Q: The target is a GatB/YqeY domain-containing protein from Hyphomicrobiales.

Target sequence: MDGGTRMKTRLRADLCAAMKRGGRREAALVRSLIAALDNAEAVPARPEQASLVRHDFGSRSADVERRRLSDQQVRDVLASEIEQRERAAAELDRLGEREQAALLRADALSATRYLAG

Starting minibinder: SDDEEKRRMILMLLKMIDFLRDLLADINADDAADDDDKEERERLVKAINSAREMLRDVLRSPPNP

Here is the predicted structure of the unmutated complex.
């Protein structure tokens, strides 16, 4: 089991638990982290992979189109999500959006628990 | 240059990223994958990446004099 699948399994369990508690904000955060991992796993379309040799039969395998993530790559994705929120919070705070900045900082802090694994 | 415009842009980009991620989640929940769904997913992935890059650019401090 690759790092991306392992982390998403954990995140999906936490999403389910948050939804059962009615924790809308935690659920939204966890959903966004799952989406960030899904996004990192997506393989960009390449012209070579659209080879004309097979167009008459139209056969394509989707299972070769997903990038597997190492544990370090998963941490990098999550660290990027945390950094984005911290930087956005700092700038919104400077611009007078203190409530939104506080919410983003709380989300970033909550997300750091996933870096320990 | 306008602080108010920067504030609005940051808030808009954050909302846009959340919205696009919800659309991507909807497509991923549909197990009836076909070529149109794969292209739409790729377009959403690219749009999310672009929005995040725009957010990084907006959050960048002005060059120090």
């Amino acid at each position: 089991m690759d790092g991306g699948t392992r982390m998403k399994t954990r995140l999906r369990a936490d999403l389910c638990a948050a939804m059962k508690r009615g924790g809308r904000r935690e659920a939204a955060l966890v959903r966004s982290l799952i989406a960030a991992l899904d996004n990192a796993e997506a393989v960009p379309a390449r012209p070579e992979q659209a080879s004309l040799v097979r167009h008459d039969f139209g056969s394509r395998s989707a299972d070769v189109e997903r990038r597997r993530l190492s544990d370090q790559q998963v941490r990098d994705v999550l660290a990027s999500e945390i950094e984005q929120r911290e930087r956005a919070a700092a700038e919104l705070d400077r611009l007078g959006e203190r409530e939104q900045a506080a919410l983003l900082r709380a989300d970033a802090l909550s997300a750091t628990r996933y870096l320990a694994g | 240059s306008d602080d108010e415009e920067k504030r609005r842009m940051i808030l808009m980009l954050l909302k846009m990223i959340d919205f696009l991620r919800d659309l991507l989640a909807d497509i991923n929940a549909d197990d009836a994958a076909d070529d149109d769904d794969k292209e739409e997913r790729e377009r959403l992935v690219k749009a999310i990446n672009s929005a995040r890059e725009m957010l990084r650019d907006v959050l960048r401090s002005p060059p120090n004099p």

All structures and outcomes here are computed, not measured.

With the starting design as the reference, is predicted binding better after the binder replacements I10M and L11F?

A: No, it's predicted to be far worse. In the binder's first helix, Met10 adds target Ala88 to its contacts with Glu91 and Leu92, while Phe11 adds target Gln100. These extra contacts don't explain the drop.

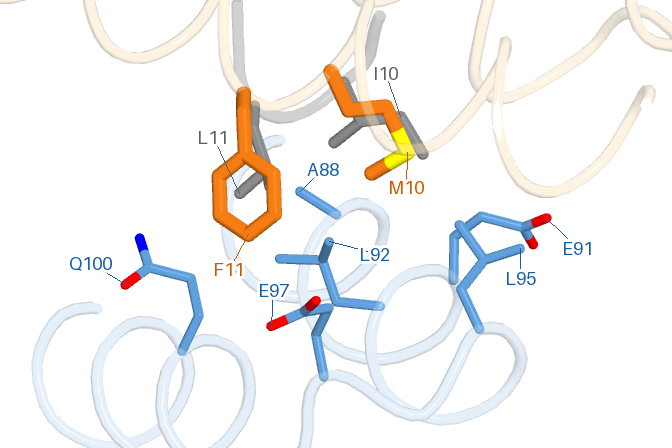
I10M and L11F near target Ala88, Leu92 and Gln100, with old side chains gray, new ones orange and target residues blue. The close-ups each come from a single predicted structure, whose polar contacts are dashed; the text follows the consensus of the predictions, so the two can differ.

Q: Would the variant with V45H and R60D be expected to bind less well than the reference?

A: No, better binding is predicted, and it becomes the reference. In the second helix, binder His45 still touches target Asn39 and Ala42, and now reaches Asp38 and hydrogen-bonds to Asn39. Binder Asp60 forms a salt bridge with target Arg87, which the like-charged arginine only grazed. Either replacement could be responsible.

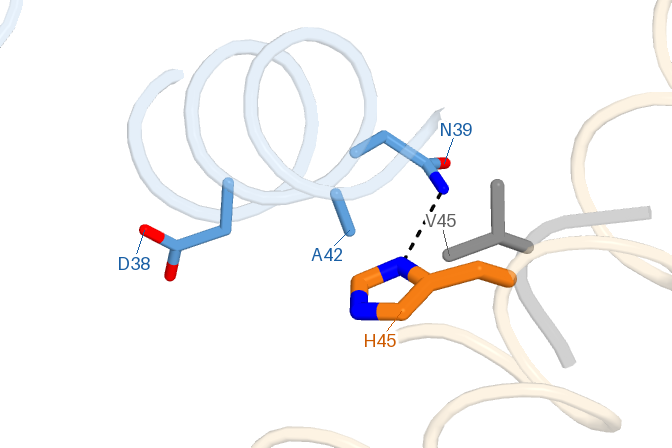
V45H with target Asp38, Asn39 and Ala42.

Q: True or false: R52Y with L59V would boost predicted affinity.

A: False; predicted affinity falls sharply. In the second helix, binder Tyr52 hydrogen-bonds to target Glu81 and Arg85, but gives up arginine's salt bridge to Glu81 and bonds to Ser80 and Gln84. The binder's shorter Val59 no longer reaches target Glu91. Both losses may matter.

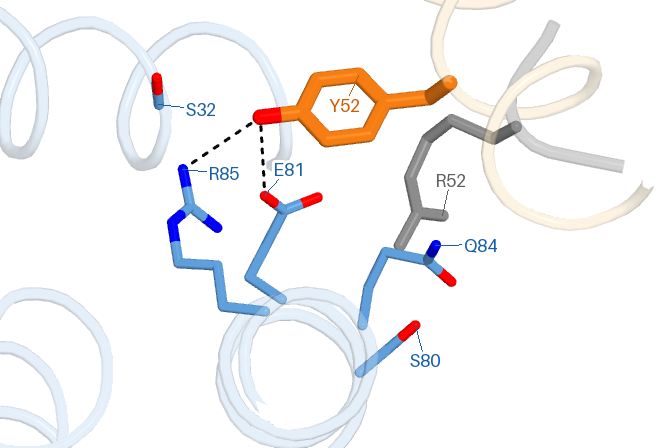
R52Y with target Ser80, Glu81, Gln84 and Arg85.

Q: Imagine a variant differing from the reference only by I48Q and N49Q. How would its modelled affinity compare?

A: Lower, by prediction. Binder Gln48 trades packing against target Asn39 for a hydrogen bond, Gln49 finds no lasting partner, and binder Arg52 loses its bond to target Ser80. The new hydrogen bond may not repay the cost of shedding water.

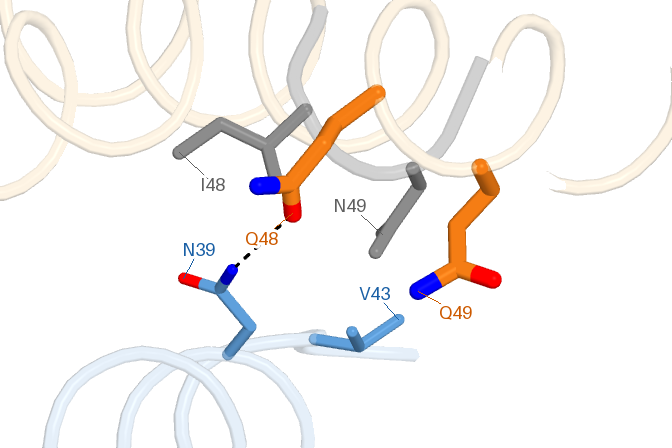
I48Q and N49Q with target Asn39 and Val43.

Q: I'm thinking about H45V with R52A. Worth it?

A: Probably not; binding is predicted to fall. Returning to valine removes the hydrogen bond to target Asn39 and the contact with Asp38, while alanine is too short to reach target Ser80, Glu81 or Gln84. Two polar attachments go at once, so their costs can't be separated.

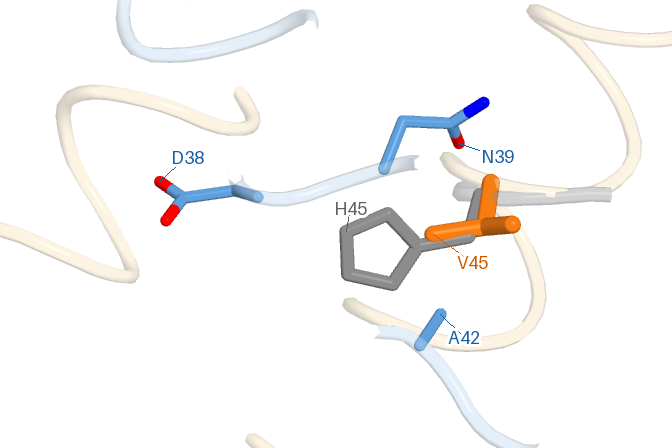
H45V with target Asp38, Asn39 and Ala42.

Q: Is computed binding better after L14K and R21W, or not?

A: Not. The prediction is much worse. In the first helix, binder Lys14 puts a positive charge near target Arg85, where leucine lightly touched a hydrophobic patch. Binder Trp21 spreads onto target Ala36 and Asn39 but loses the Glu81 salt bridge. Repulsion and added bulk are both plausible causes.

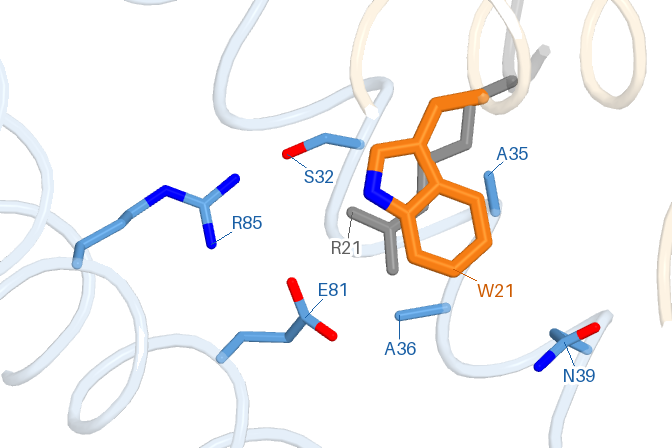
R21W with target Ala36, Asn39, Glu81 and Arg85.

Q: Would K6R with A25L be expected to weaken binding?

A: No, stronger binding is expected, and both carry forward into the reference. Binder Ala25 had no stable partner, whereas Leu25 lies against target Arg31, Ile34 and Ala35. Binder Arg6 keeps the salt bridge to target Glu91 but loses packing there and on Leu95. Leucine's new hydrophobic contact seems the likelier source of the gain, though it isn't tested alone.

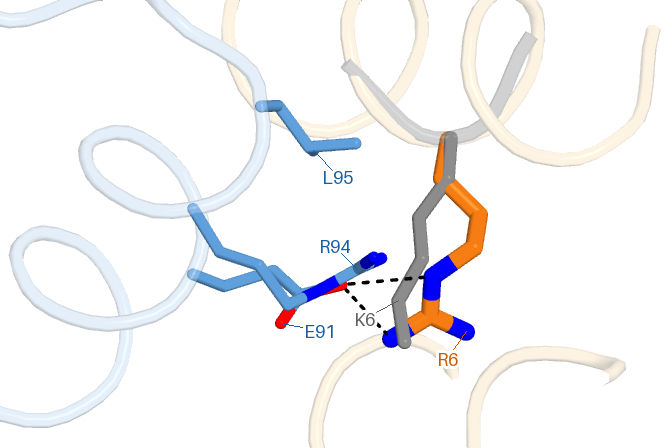
K6R with target Glu91, Arg94 and Leu95.

Q: True or false: R21K with K38R would raise computed affinity.

A: False; predicted affinity stays about level, so the reference stands. Binder Lys21 preserves the positive charge and the salt bridge to target Glu81, exchanging contact with Ala36 for a hydrogen bond to Ser32. Binder Arg38 only brushes target Ala45.

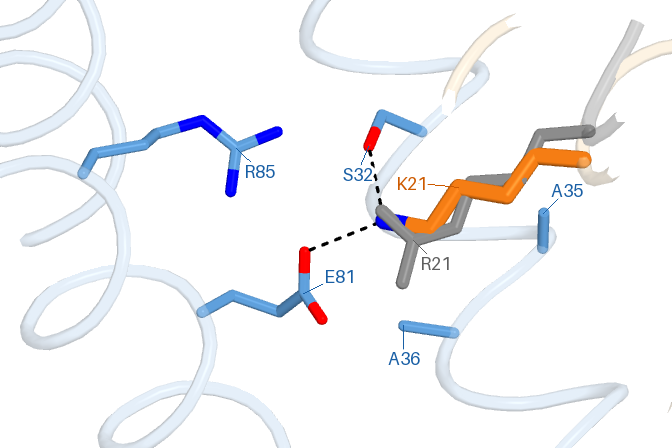
R21K with target Ser32, Ala36 and Glu81.

Q: Suppose only R21F and R52H distinguish a variant from the reference. How would it compare?

A: Its modelled affinity is roughly unchanged. Binder Phe21 covers target Ser32, Ala35 and Ala36 as arginine did, and binder His52 keeps the hydrogen bond to target Gln84. Both salt bridges to target Glu81 disappear. New contacts may compensate, including binder Leu24 against target Asp38 and Asn39.

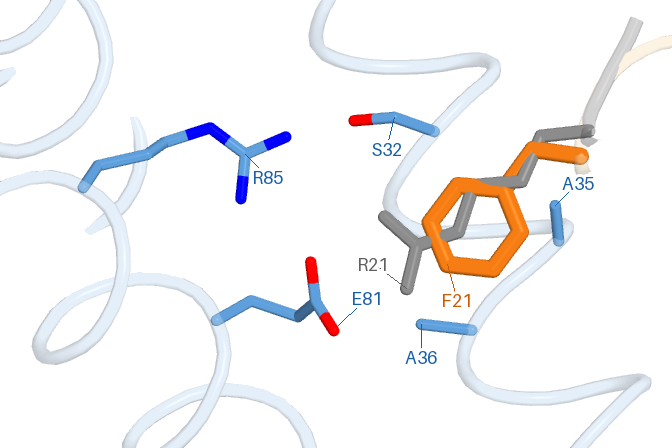
R21F with target Ser32, Ala35, Ala36 and Glu81.

Q: How about K38R with R52K? Worth it?

A: Not for binding; little change is expected. Binder Lys52 loses the bond to target Ser80 but still engages Glu81 and Gln84, which appears sufficient. Binder Arg38 merely skims target Asp63.

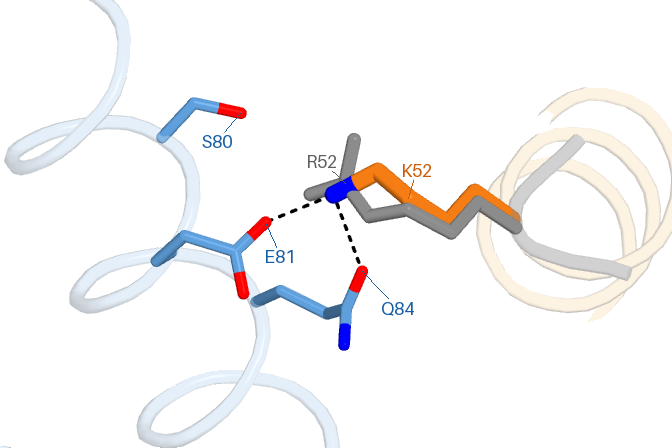
R52K with target Ser80, Glu81 and Gln84.

Q: Does modelled binding improve after I48N and D60V, or not?

A: It's predicted to get far worse. Binder Val60 cannot form aspartate's salt bridge with target Arg87, and binder Asn48 loses a faint contact with target Asn39. On the other helix, binder Arg21 lets go of target Ala35, Ala36 and Glu81, suggesting a wider shift in how the binder sits.

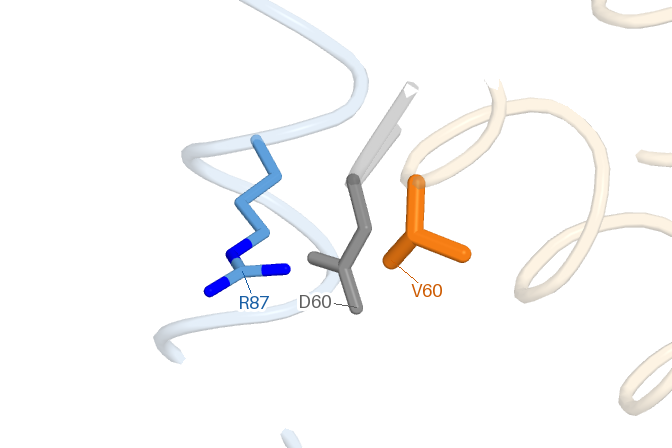
D60V with target Arg87.

Q: Is weaker binding predicted for D3E with R6Y?

A: No, comparable binding is expected. Binder Glu3 stays against target Leu95 but loses the salt bridge to Arg94. Binder Tyr6 replaces a salt bridge to target Glu91 with a hydrogen bond and packing against Glu91 and Leu95. The gains and losses may cancel.

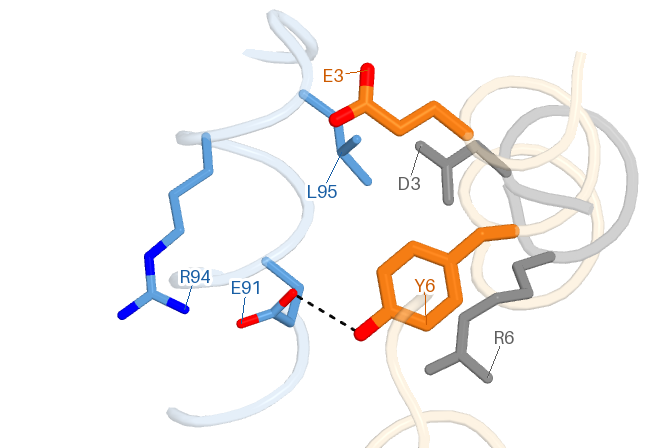
R6Y and D3E with target Glu91, Arg94 and Leu95.

Q: True or false: L11T with R21L would strengthen predicted binding.

A: False; computed affinity goes down. Binder Leu11 rested on target Leu92, Glu97 and Gln100, a patch the smaller, polar threonine hardly reaches. Binder Leu21 retains only target Ala35 among arginine's partners. Thinner coverage at these sites probably explains the decline.

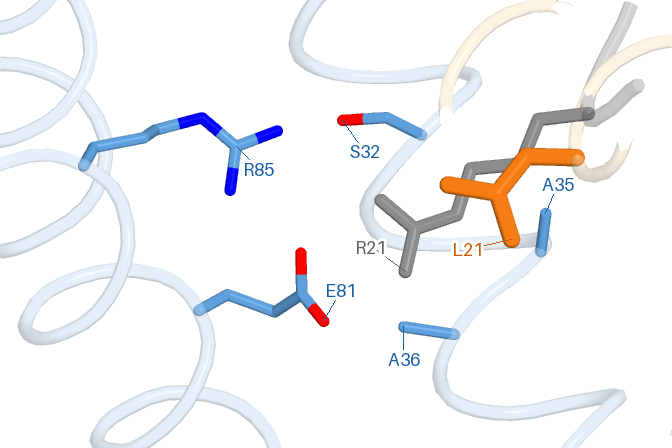
R21L with target Ser32, Ala35, Ala36 and Glu81.

Q: Picture the reference with just K38Q and R52K. Where would its computed affinity stand by comparison?

A: At about the same predicted level. Binder Lys52 holds the salt bridge to target Glu81, this time without either of arginine's hydrogen bonds. Binder Gln38 gains contact with target Ala45 and Val64, for no evident net benefit.

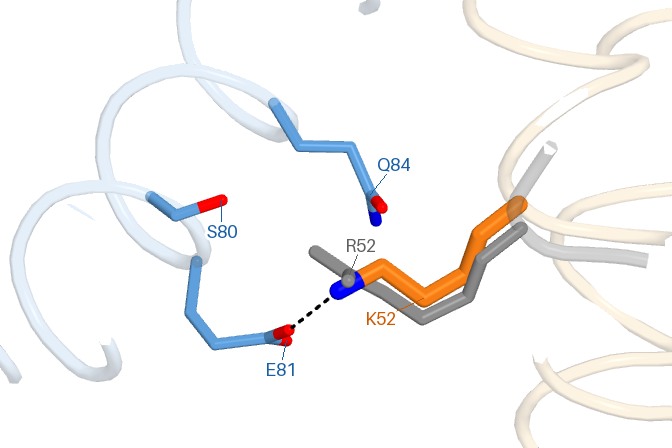
R52K with target Ser80, Glu81 and Gln84.

Q: Would L14M with L59E be worth making?

A: Probably not; a large fall in binding is predicted. Binder Met14 settles against target Leu104. Binder Glu59 gains a salt bridge to target Arg87 and a hydrogen bond to the Ala88 backbone, but loses leucine's packing on Ala88 and Glu91. Partly burying a charge there may cost more than those bonds return.

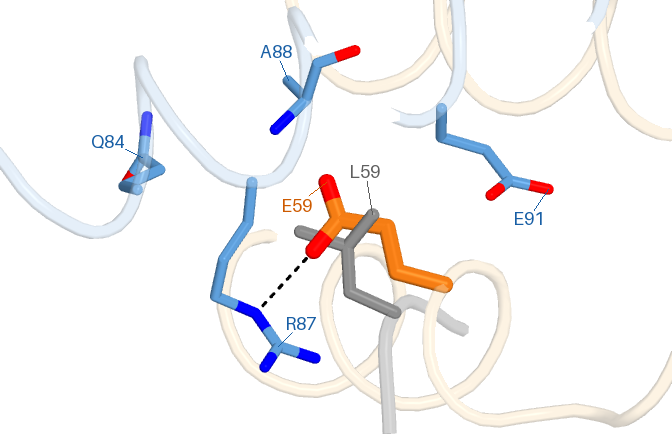
L59E with target Arg87, Ala88 and Glu91.

Q: Is modelled binding better with L24I and L59F?

A: No, it's worse in the prediction. Binder Phe59 keeps leucine's partners and adds target Gln84. However, binder Ile24 loses light contact with target Ala35 and Asp38, and binder Leu25 comes off target Ile34. A crowded ring or the disturbed first helix could be to blame.

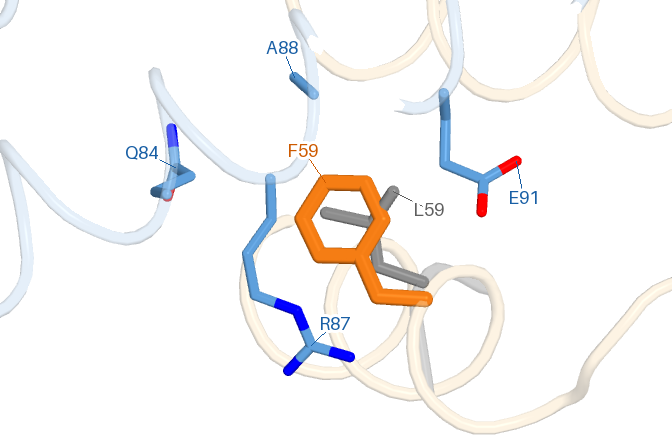
L59F with target Gln84, Arg87, Ala88 and Glu91.

Q: Is the variant with R21Q and R52E predicted to bind less well than the reference?

A: Yes, weaker binding is expected. Both salt bridges to target Glu81 vanish, as do the hydrogen bonds to Ser80 and Gln84, and binder Glu52 brings a negative charge close to that glutamate. Since R21F with R52H tolerates losing the bridges, repulsion or the loss of other contacts probably contributes.

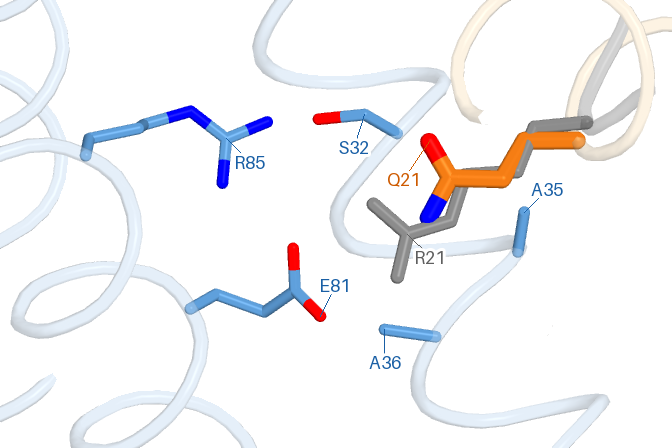
R21Q with target Ser32, Ala35, Ala36 and Glu81.

Q: True or false: R21F with D35K would increase predicted affinity.

A: False; modelled affinity holds about steady. Binder Phe21 again covers target Ser32, Ala35 and Ala36, and new packing by binder Leu24 and Ile48 around target Asn39 may offset the missing salt bridge. Binder position 35 makes no consistent contact with either charge.

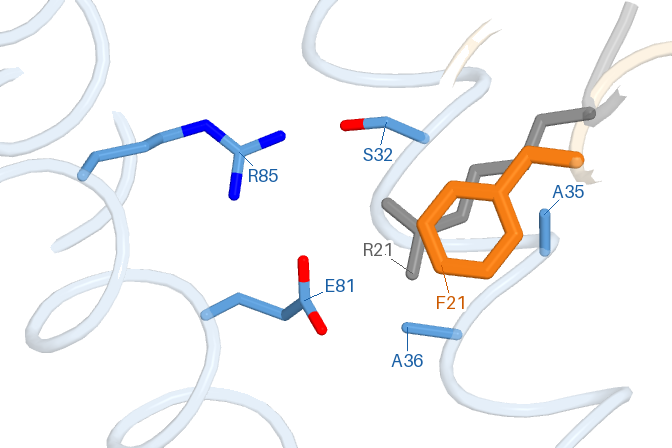
R21F with target Ser32, Ala35, Ala36 and Glu81.

Q: Which design comes out best overall?

A: The one carrying K6R, A25L, V45H and R60D, which is predicted to bind far better than the start and has a confidently modelled interface.

Final sequence: SDDEERRRMILMLLKMIDFLRDLLLDINADDAADDDDKEERERLHKAINSAREMLRDVLDSPPNP

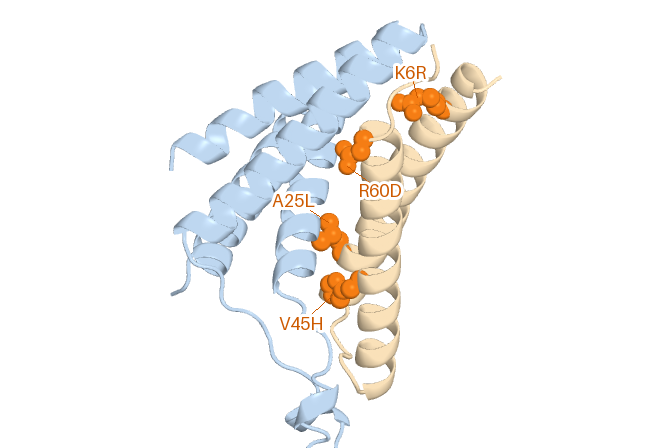
The final complex, with the target pale blue, the binder pale orange and the side chains that differ from the start as orange spheres.

Q: What does this target want from a binder?

A: The replacements come in pairs, so individual preferences are inferences. On the binder's first helix, the predictions favor aliphatic Ile10 and Leu11 against target Leu92, a hydrophobic residue at 14, and Leu25 against target Arg31, Ile34 and Ala35. Binder position 21 accepts arginine or lysine, which pair with target Glu81, or phenylalanine, which covers the neighboring surface. Binder position 6 can meet target Glu91 with a salt bridge or a hydrogen bond.

On the second helix, they favor binder His45 bonding to target Asn39, binder Leu59 fitted against target Arg87, Ala88 and Glu91, and binder Asp60 opposite target Arg87. Binder position 52 suits arginine or lysine, with histidine tolerated alongside Phe21, while positions 35 and 38 seem to matter little.

The predictions argue against placing lysine at binder position 14 near target Arg85, or glutamate at binder position 52 near target Glu81. Every variant that replaces binder Leu11, Ile48 or Leu59 also fares worse, even when it adds contacts, so the size and hydrophobic character of those side chains look worth keeping.